Tuning a nanobody against a bacterial DUF4326 protein

The target is a bacterial DUF4326 domain-containing protein, and the sequence shown may be just one domain of it.

Target sequence: MTPQRIQRKRTKGWRMPPNTVSVTRPGKWGNPFTGVAAAANFKTWLAGNPVLNIHAGRPPSAEAIRAELAGKNLACWCKVGEPCHGDVLLEVANS

The binder is a nanobody (VHH) of 115 residues.

Starting binder sequence: EVQLVESGGGLVQTGDSLRLSCAASGSDLSGYAHAWFRQAPGKQRELVARVFEDDNTNYADFAKVRFTISRDTAKQTVYLQMSSLRPEDTAVYYCAVWDYDDDYWGQGTQVTVSS

A model of the two together, with the target as the first chain:
Amino acid sequence: MTPQRIQRKRTKGWRMPPNTVSVTRPGKWGNPFTGVAAAANFKTWLAGNPVLNIHAGRPPSAEAIRAELAGKNLACWCKVGEPCHGDVLLEVANS
Amino acid sequence: EVQLVESGGGLVQTGDSLRLSCAASGSDLSGYAHAWFRQAPGKQRELVARVFEDDNTNYADFAKVRFTISRDTAKQTVYLQMSSLRPEDTAVYYCAVWDYDDDYWGQGTQVTVSS
């Protein structure tokens, strides 16, 4: 099965699918950037950017992302089709 | 509504240690990420350290060896233990917490390190 970005929902009865990691902000995989450019800043940050490191600290390495997230679905609140840091993590984890 | 009050700042000398505290009220923060930021005059606010909801931590390079973030969920308090302080650590230190959508910030506490 190809790992996918999953939209978390707040509807009663919704449950996290198996083999899925939440990448929301309180957790270590949350996007430290906010606003309309949040996903773009996240991508630039993961690729290395000393200015973005001032706000967010050093990004996780590609090796760490693969070790923890490869082969897993990634859940976030973003709607399917919206730009999302979860898409960035999914790409890095499985490439 | 979450409210954060920092304390423990002050004037210290190079080489001293200092522990900052951030007391939270308004809700149980065990499900939040916590962080300390600092801002020196004329500089951009920068991350010092953070602890995620699962207790994983992340430190700025300048802080990795000398500073430790911790939290006591029973007391709803986050700490920053600072050791081997240097004049360049002089800044206002801010406590921050966040959940999925919302960020909450304290008022800041001044740390001044004299040579």

The site on the target comprises the helical residues I54, H55 and A56 and the loop residues R10, T24, R25, P26, G27, K28, P32, T34, G57, R58 and W77. Both chains are numbered sequentially, without an antibody numbering scheme. All structures and binding outcomes here are computed, not measured.

Every substitution is in the binder. Each variant is built on and compared with the working design, the best one so far.

Q: Binder G31, in CDR1, only grazes target P26. Is predicted binding preserved, improved or reduced following G31D?

A: Improved. D31 also only grazes P26, so the contacts do not explain the gain, though extra negative charge may suit a site rich in arginine and lysine. G31D enters the working design.

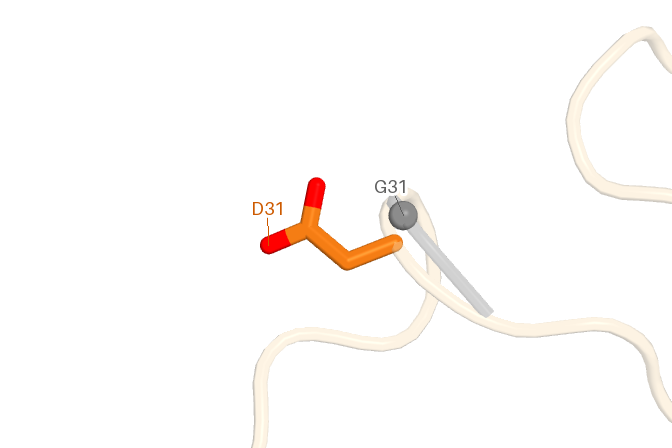
G31D, with the old side chain gray and the new one orange; target residues, blue in these close-ups, are too distant to be drawn here. Each close-up shows one of several predicted models, with close polar atoms joined by dashes; the text follows the consensus of the predictions, so the two can differ.

Q: Binder F52, in CDR2, rests against target G27 and K28. Assume F52E is introduced. Is binding predicted to drop?

A: Yes, sharply, and the binder can no longer be placed reliably. Glutamate might seem a natural partner for K28, but it probably cannot replace a flat ring lying over a glycine and the lysine's hydrocarbon stem. F52 stays.

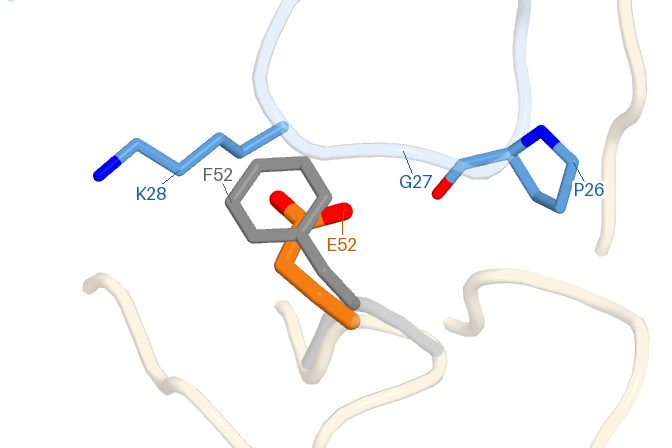
F52E laid onto the earlier design's pose, with target P26, G27 and K28.

Q: Binder N58, in CDR2, lightly brushes target A56 and G57. In short, what is the expected effect of N58D?

A: It is expected to diminish binding greatly, and no dependable complex emerges. Aspartate has nearly the same shape as asparagine but lacks its hydrogen-bond donor and carries a charge, which may be unwelcome beside the target's backbone carbonyls. N58 stays.

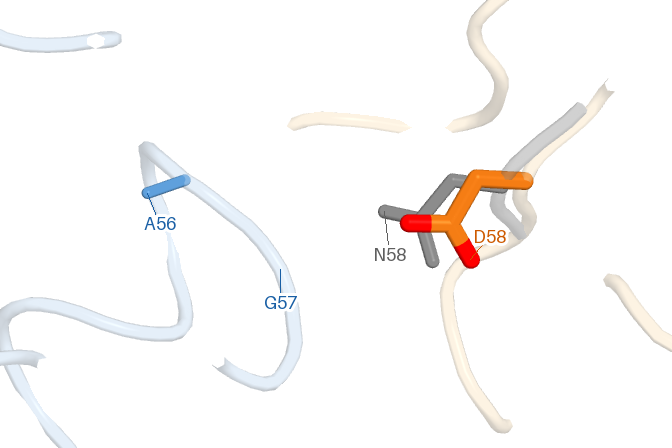
N58D laid onto the earlier design's pose, with target A56 and G57.

Q: Binder E53, in CDR2, lies against target P26 and hydrogen-bonds to the backbone of G27. Is the E53D variant predicted to bind more strongly or more weakly than the working design?

A: More strongly. D53 keeps the P26 contact but gives up the bond to G27. Elsewhere, binder W98 trades target P32 for P26, binder D99 gains a backbone hydrogen bond to target R25, and target R58 gains contact with binder D61 while losing the like-charged K64 as a neighbor. The shorter side chain may let the whole binder settle more comfortably. E53D is carried forward.

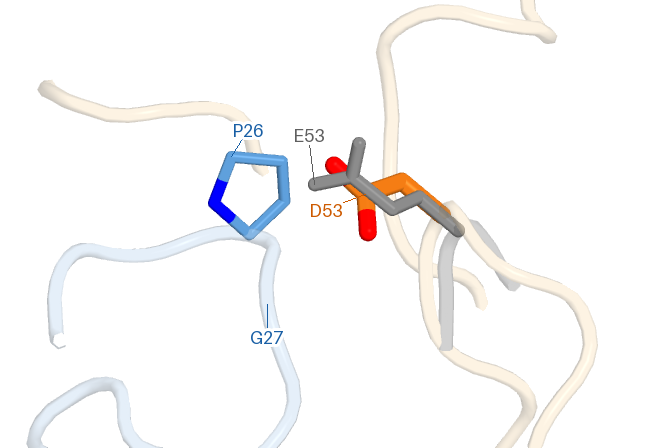
E53D with target P26 and G27.

Q: Binder F52 still covers target G27 and K28. How is F52Y predicted to alter the interaction?

A: It leaves the interaction essentially unaltered. Y52 covers the same residues, suggesting that the ring does the work and the hydroxyl adds little. The working design keeps F52.

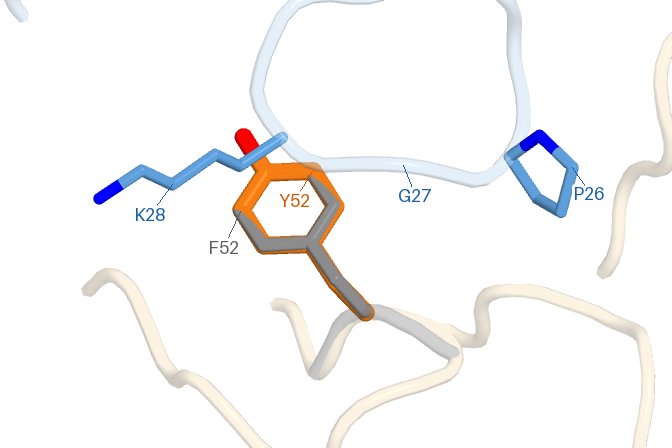
F52Y with target P26, G27 and K28.

Q: Binder F52 touches target G27 and K28. In CDR3, W98 lies against target R25 and P26, and Y100 against target R10 and W77. What does F52Y+W98F+Y100D do to predicted binding?

A: It enhances binding. Y52 holds the same contacts, F98 only skims R25 and P26, and D100 both touches W77 and hydrogen-bonds to it. Binder D53 gains a backbone-to-backbone bond with target P26, while the previous gains at binder D61 and D99 recede and K64 again nears target R58.

Since F52Y alone is neutral, the benefit probably comes from CDR3, where aspartate can accept a bond from the tryptophan's ring NH in positively charged surroundings. The shares of W98F and Y100D cannot be separated. All three substitutions are kept.

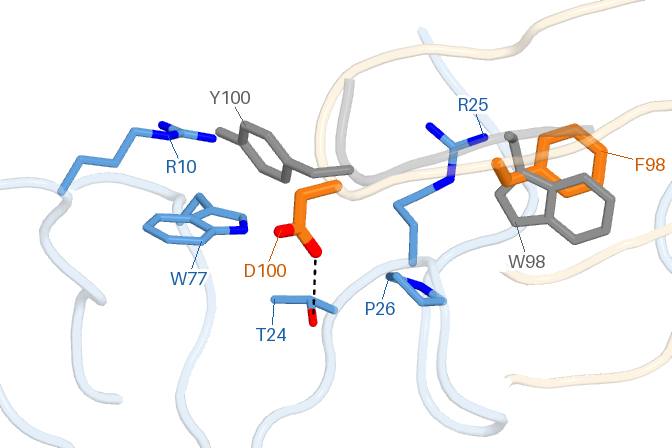
Y100D and W98F with target R10, T24, R25, P26 and W77.

Q: Binder R50, in CDR2, hydrogen-bonds to the backbone of target A56, and binder D100 touches and bonds to target W77. Is predicted binding preserved, improved or reduced following R50S+D100S?

A: Greatly reduced, with no trustworthy placement of the binder. Serine is short and uncharged and may fail to fill either role, but the loss cannot be assigned to one substitution. Neither is kept.

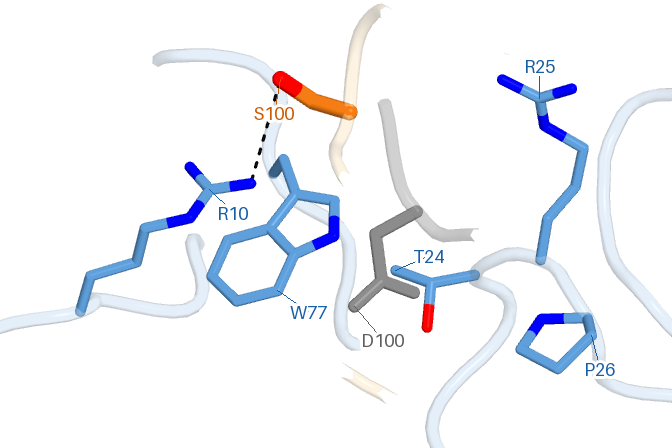
D100S with target R10, T24, R25, P26 and W77.

Q: Binder L29, in CDR1, has no consistent contact with the target, while R50 bonds to the backbone of target A56. Assume L29F+R50K is introduced. Is binding predicted to drop?

A: No, it is predicted to rise. F29 also makes no lasting contact, and K50 gives up the A56 bond and just brushes target P32. That bond is evidently dispensable, but the contacts do not account for the gain, and neither substitution can be credited alone. Both join the working design.

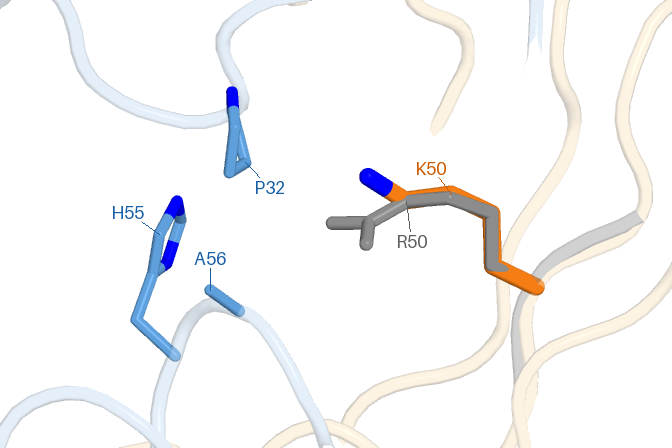
R50K with target P32, H55 and A56.

Q: Binder D100 now sits against target P26 and W77 and hydrogen-bonds to W77. Briefly, what is the expected effect of D100G?

A: It is expected to diminish binding. G100 makes a backbone hydrogen bond to target R25, and binder F98 leans on R25 too, but the W77 contacts vanish. So do the salt bridge from binder D101 to target R10 and the contact of binder E46 with target I54. The aspartate probably helps anchor CDR3, and it stays.

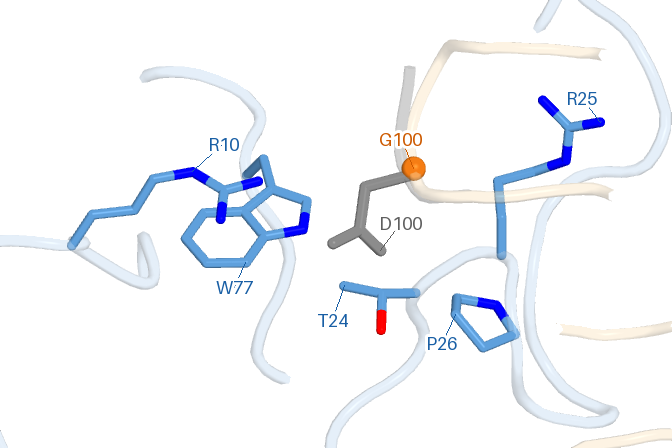
D100G with target R10, T24, R25, P26 and W77.

Q: Binder Y52 lies over target G27 and K28. Is the Y52E variant a stronger or weaker predicted binder than the working design?

A: Far weaker, with no convincing bound arrangement. This echoes F52E, so the intervening improvements do not seem to relieve the need for a ring here. Y52 stays.

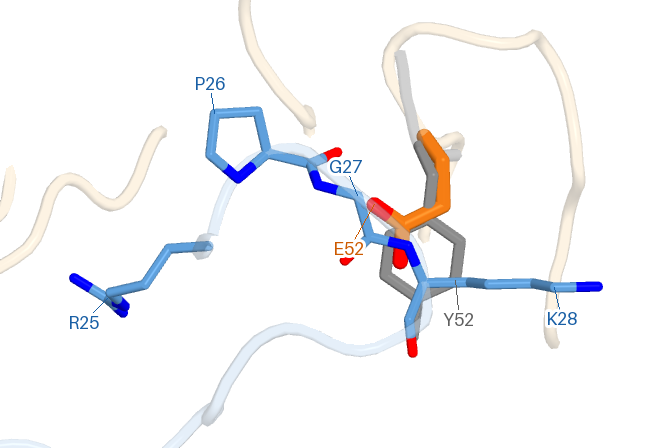
Y52E laid onto the earlier design's pose, with target R25, P26, G27 and K28.

Q: Binder D53 touches target P26, and their backbones share a hydrogen bond. How is D53I predicted to alter the interaction?

A: It leaves the interaction much as it is. I53 preserves both the contact and the bond. A backbone bond needs no particular side chain, and isoleucine can rest against proline, so the charge appears unnecessary. With no clear gain, D53 stays.

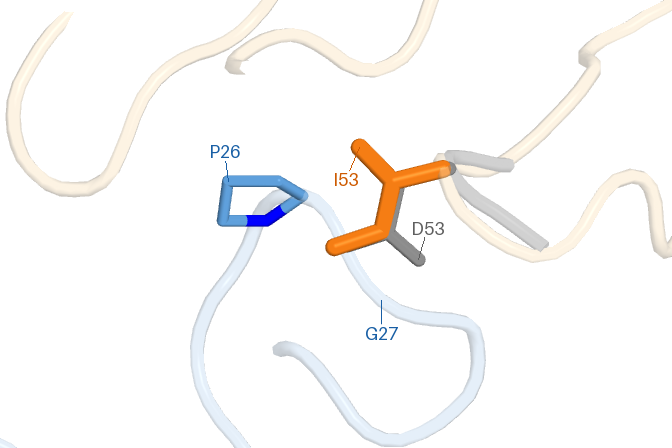
D53I with target P26 and G27.

Q: Binder Y52 continues to cover target G27 and K28. What does Y52F do to predicted binding?

A: It leaves binding about unchanged. F52 meets the same two residues, again suggesting that the hydroxyl is optional. The working design retains Y52.

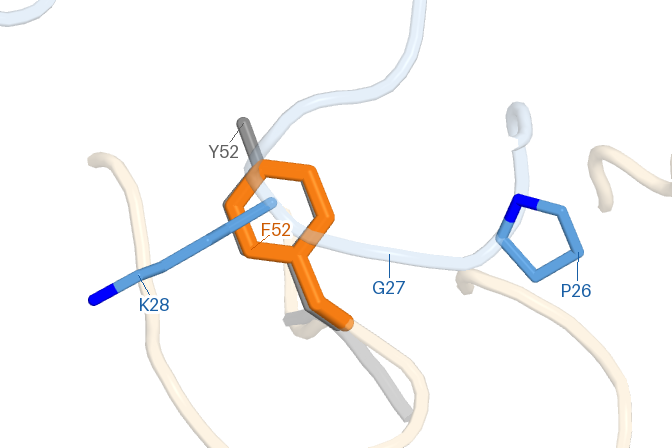
Y52F with target P26, G27 and K28.

Q: Binder Y52 rests on target G27 and K28, and binder D101, in CDR3, forms a salt bridge with target R10. Is predicted binding preserved, improved or reduced following Y52E+D101S?

A: Severely reduced, and the binder's position becomes uncertain. Y52E does this on its own, so the result says little about D101S. Neither is adopted.

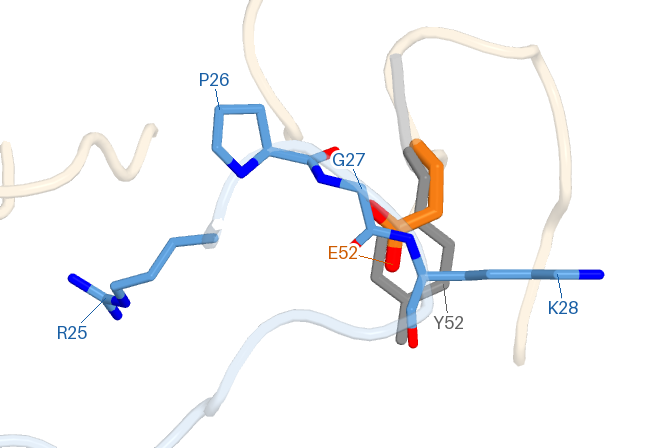
Y52E laid onto the earlier design's pose, with target R25, P26, G27 and K28.

Q: Binder D101 pairs with target R10. Assume D101S alone is introduced. Is binding predicted to drop?

A: No, it is predicted to stay about level. S101 loses the salt bridge and merely grazes target R25, and binder E46 slips off target I54. The bridge may be worth little because water competes for both charges. D101 stays, as nothing is clearly gained.

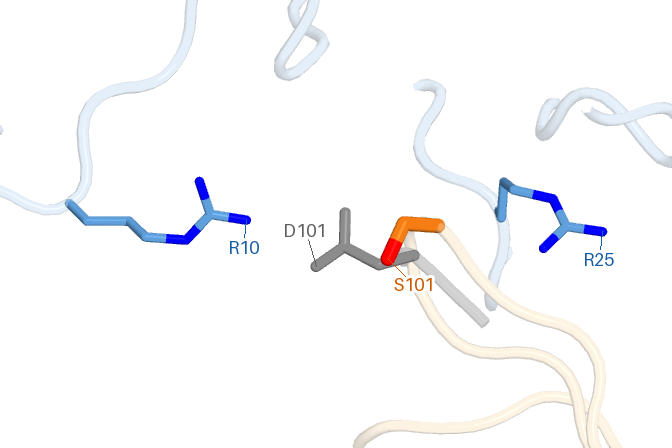
D101S with target R10 and R25.

Q: Binder D53 touches target P26 and shares a backbone bond with it, while binder D99, in CDR3, skims target R25 and P26. What is the expected effect of D53G+D99Y?

A: It is expected to diminish binding greatly. G53 keeps the backbone bond but no longer nestles against P26, and Y99 finds no stable partner. Binder Y52 picks up target P26, F98 picks up R25, D100 takes over the R10 salt bridge from D101, and E46 leaves I54. Glycine may loosen CDR2, or tyrosine may disturb CDR3 and its negative charge, but the two effects cannot be told apart. Both substitutions are dropped.

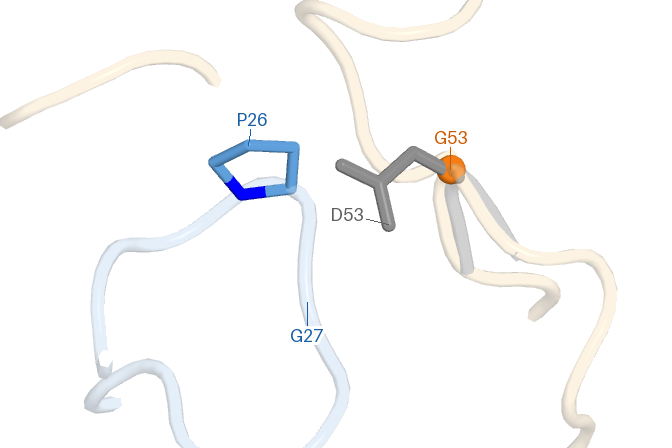
D53G with target P26 and G27.

Q: Binder D102, in CDR3, has only a glancing contact with target R25. Is the D102E variant a stronger or weaker predicted binder than the working design?

A: Neither, it is about on par. E102 keeps the charge and the same faint contact, so the extra length apparently reaches nothing useful. D102 stays.

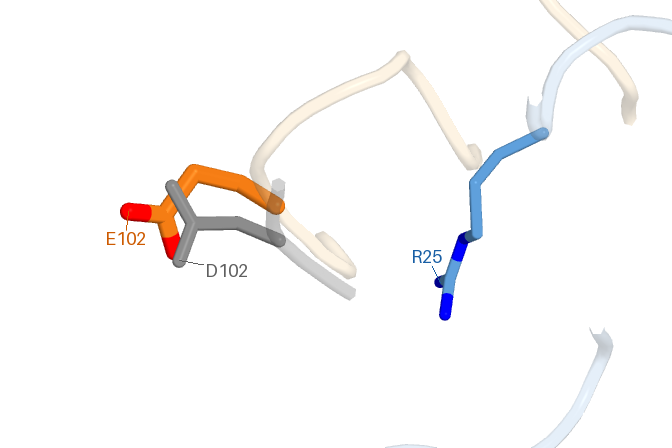
D102E with target R25.

Q: Binder Y52 covers target G27 and K28, and binder D100 touches target P26 and W77, bonding to the latter. How is Y52F+D100K predicted to alter the interaction?

A: The interaction is greatly diminished. F52 keeps the ring's contacts. K100 lies against target R10 and W77, but loses the hydrogen bond and brings a positive charge close to R10. The backbone bond from binder D53 to target P26 and the contact of binder E46 with target I54 also go. Because Y52F alone is neutral, D100K is the likely cause, plausibly through charge repulsion. Neither is kept.

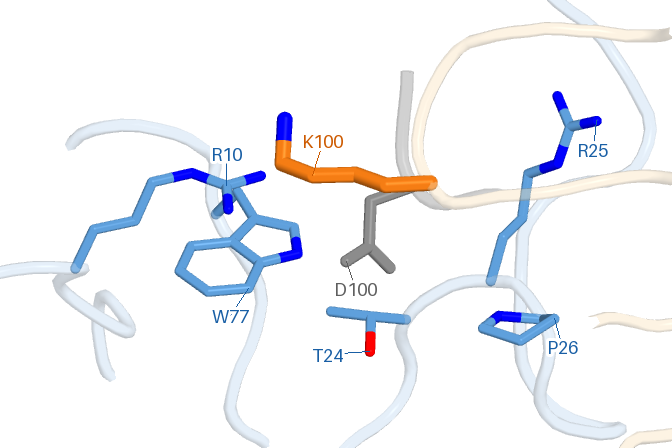
D100K with target R10, T24, R25, P26 and W77.

The best design overall carries L29F+G31D+R50K+F52Y+E53D+W98F+Y100D. It is predicted to bind far better than the starting nanobody, and its interface is modelled with confidence.

Final binder sequence: EVQLVESGGGLVQTGDSLRLSCAASGSDFSDYAHAWFRQAPGKQRELVAKVYDDDNTNYADFAKVRFTISRDTAKQTVYLQMSSLRPEDTAVYYCAVFDDDDDYWGQGTQVTVSS

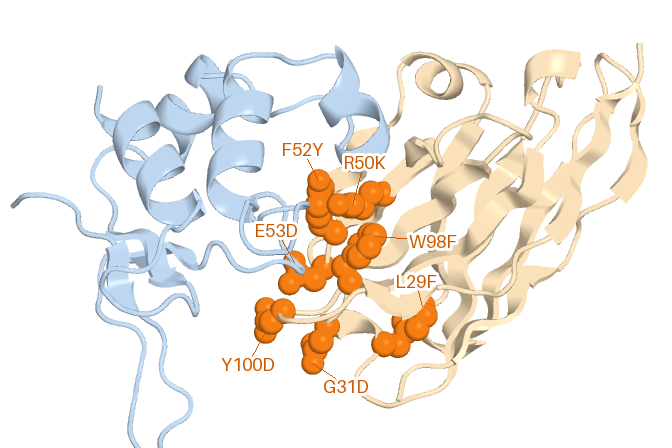
The whole final complex, with the target pale blue, the binder pale orange and the side chains that differ from the start as orange spheres.

On this target, the predictions favor an aromatic ring at binder position 52, either phenylalanine or tyrosine, over target G27 and K28. They favor asparagine at binder 58, which in the final model touches target G57 and hydrogen-bonds to the backbone of target A56 and R58. At binder 100 they favor aspartate, bonded to target W77. Binder 53 meets target P26 equally well with aspartate or isoleucine, while 101 accepts serine and 102 accepts glutamate.

The rest of the modelled interface is untested by substitution. Binder F37 meets target H55, binder Q44, E46 and L47 gather around target I54, and binder A33 and N56 touch target P26 and K28, respectively. Binder D61 and D103 form salt bridges with target R58 and R25.

The predictions argue against glutamate at binder 52, aspartate at 58, and glycine or probably lysine at 100, as well as the pairs R50S+D100S and D53G+D99Y. Although the site is positively charged, they favor acidic side chains only in particular places, and not at the cost of the ring or the neutral amide in CDR2.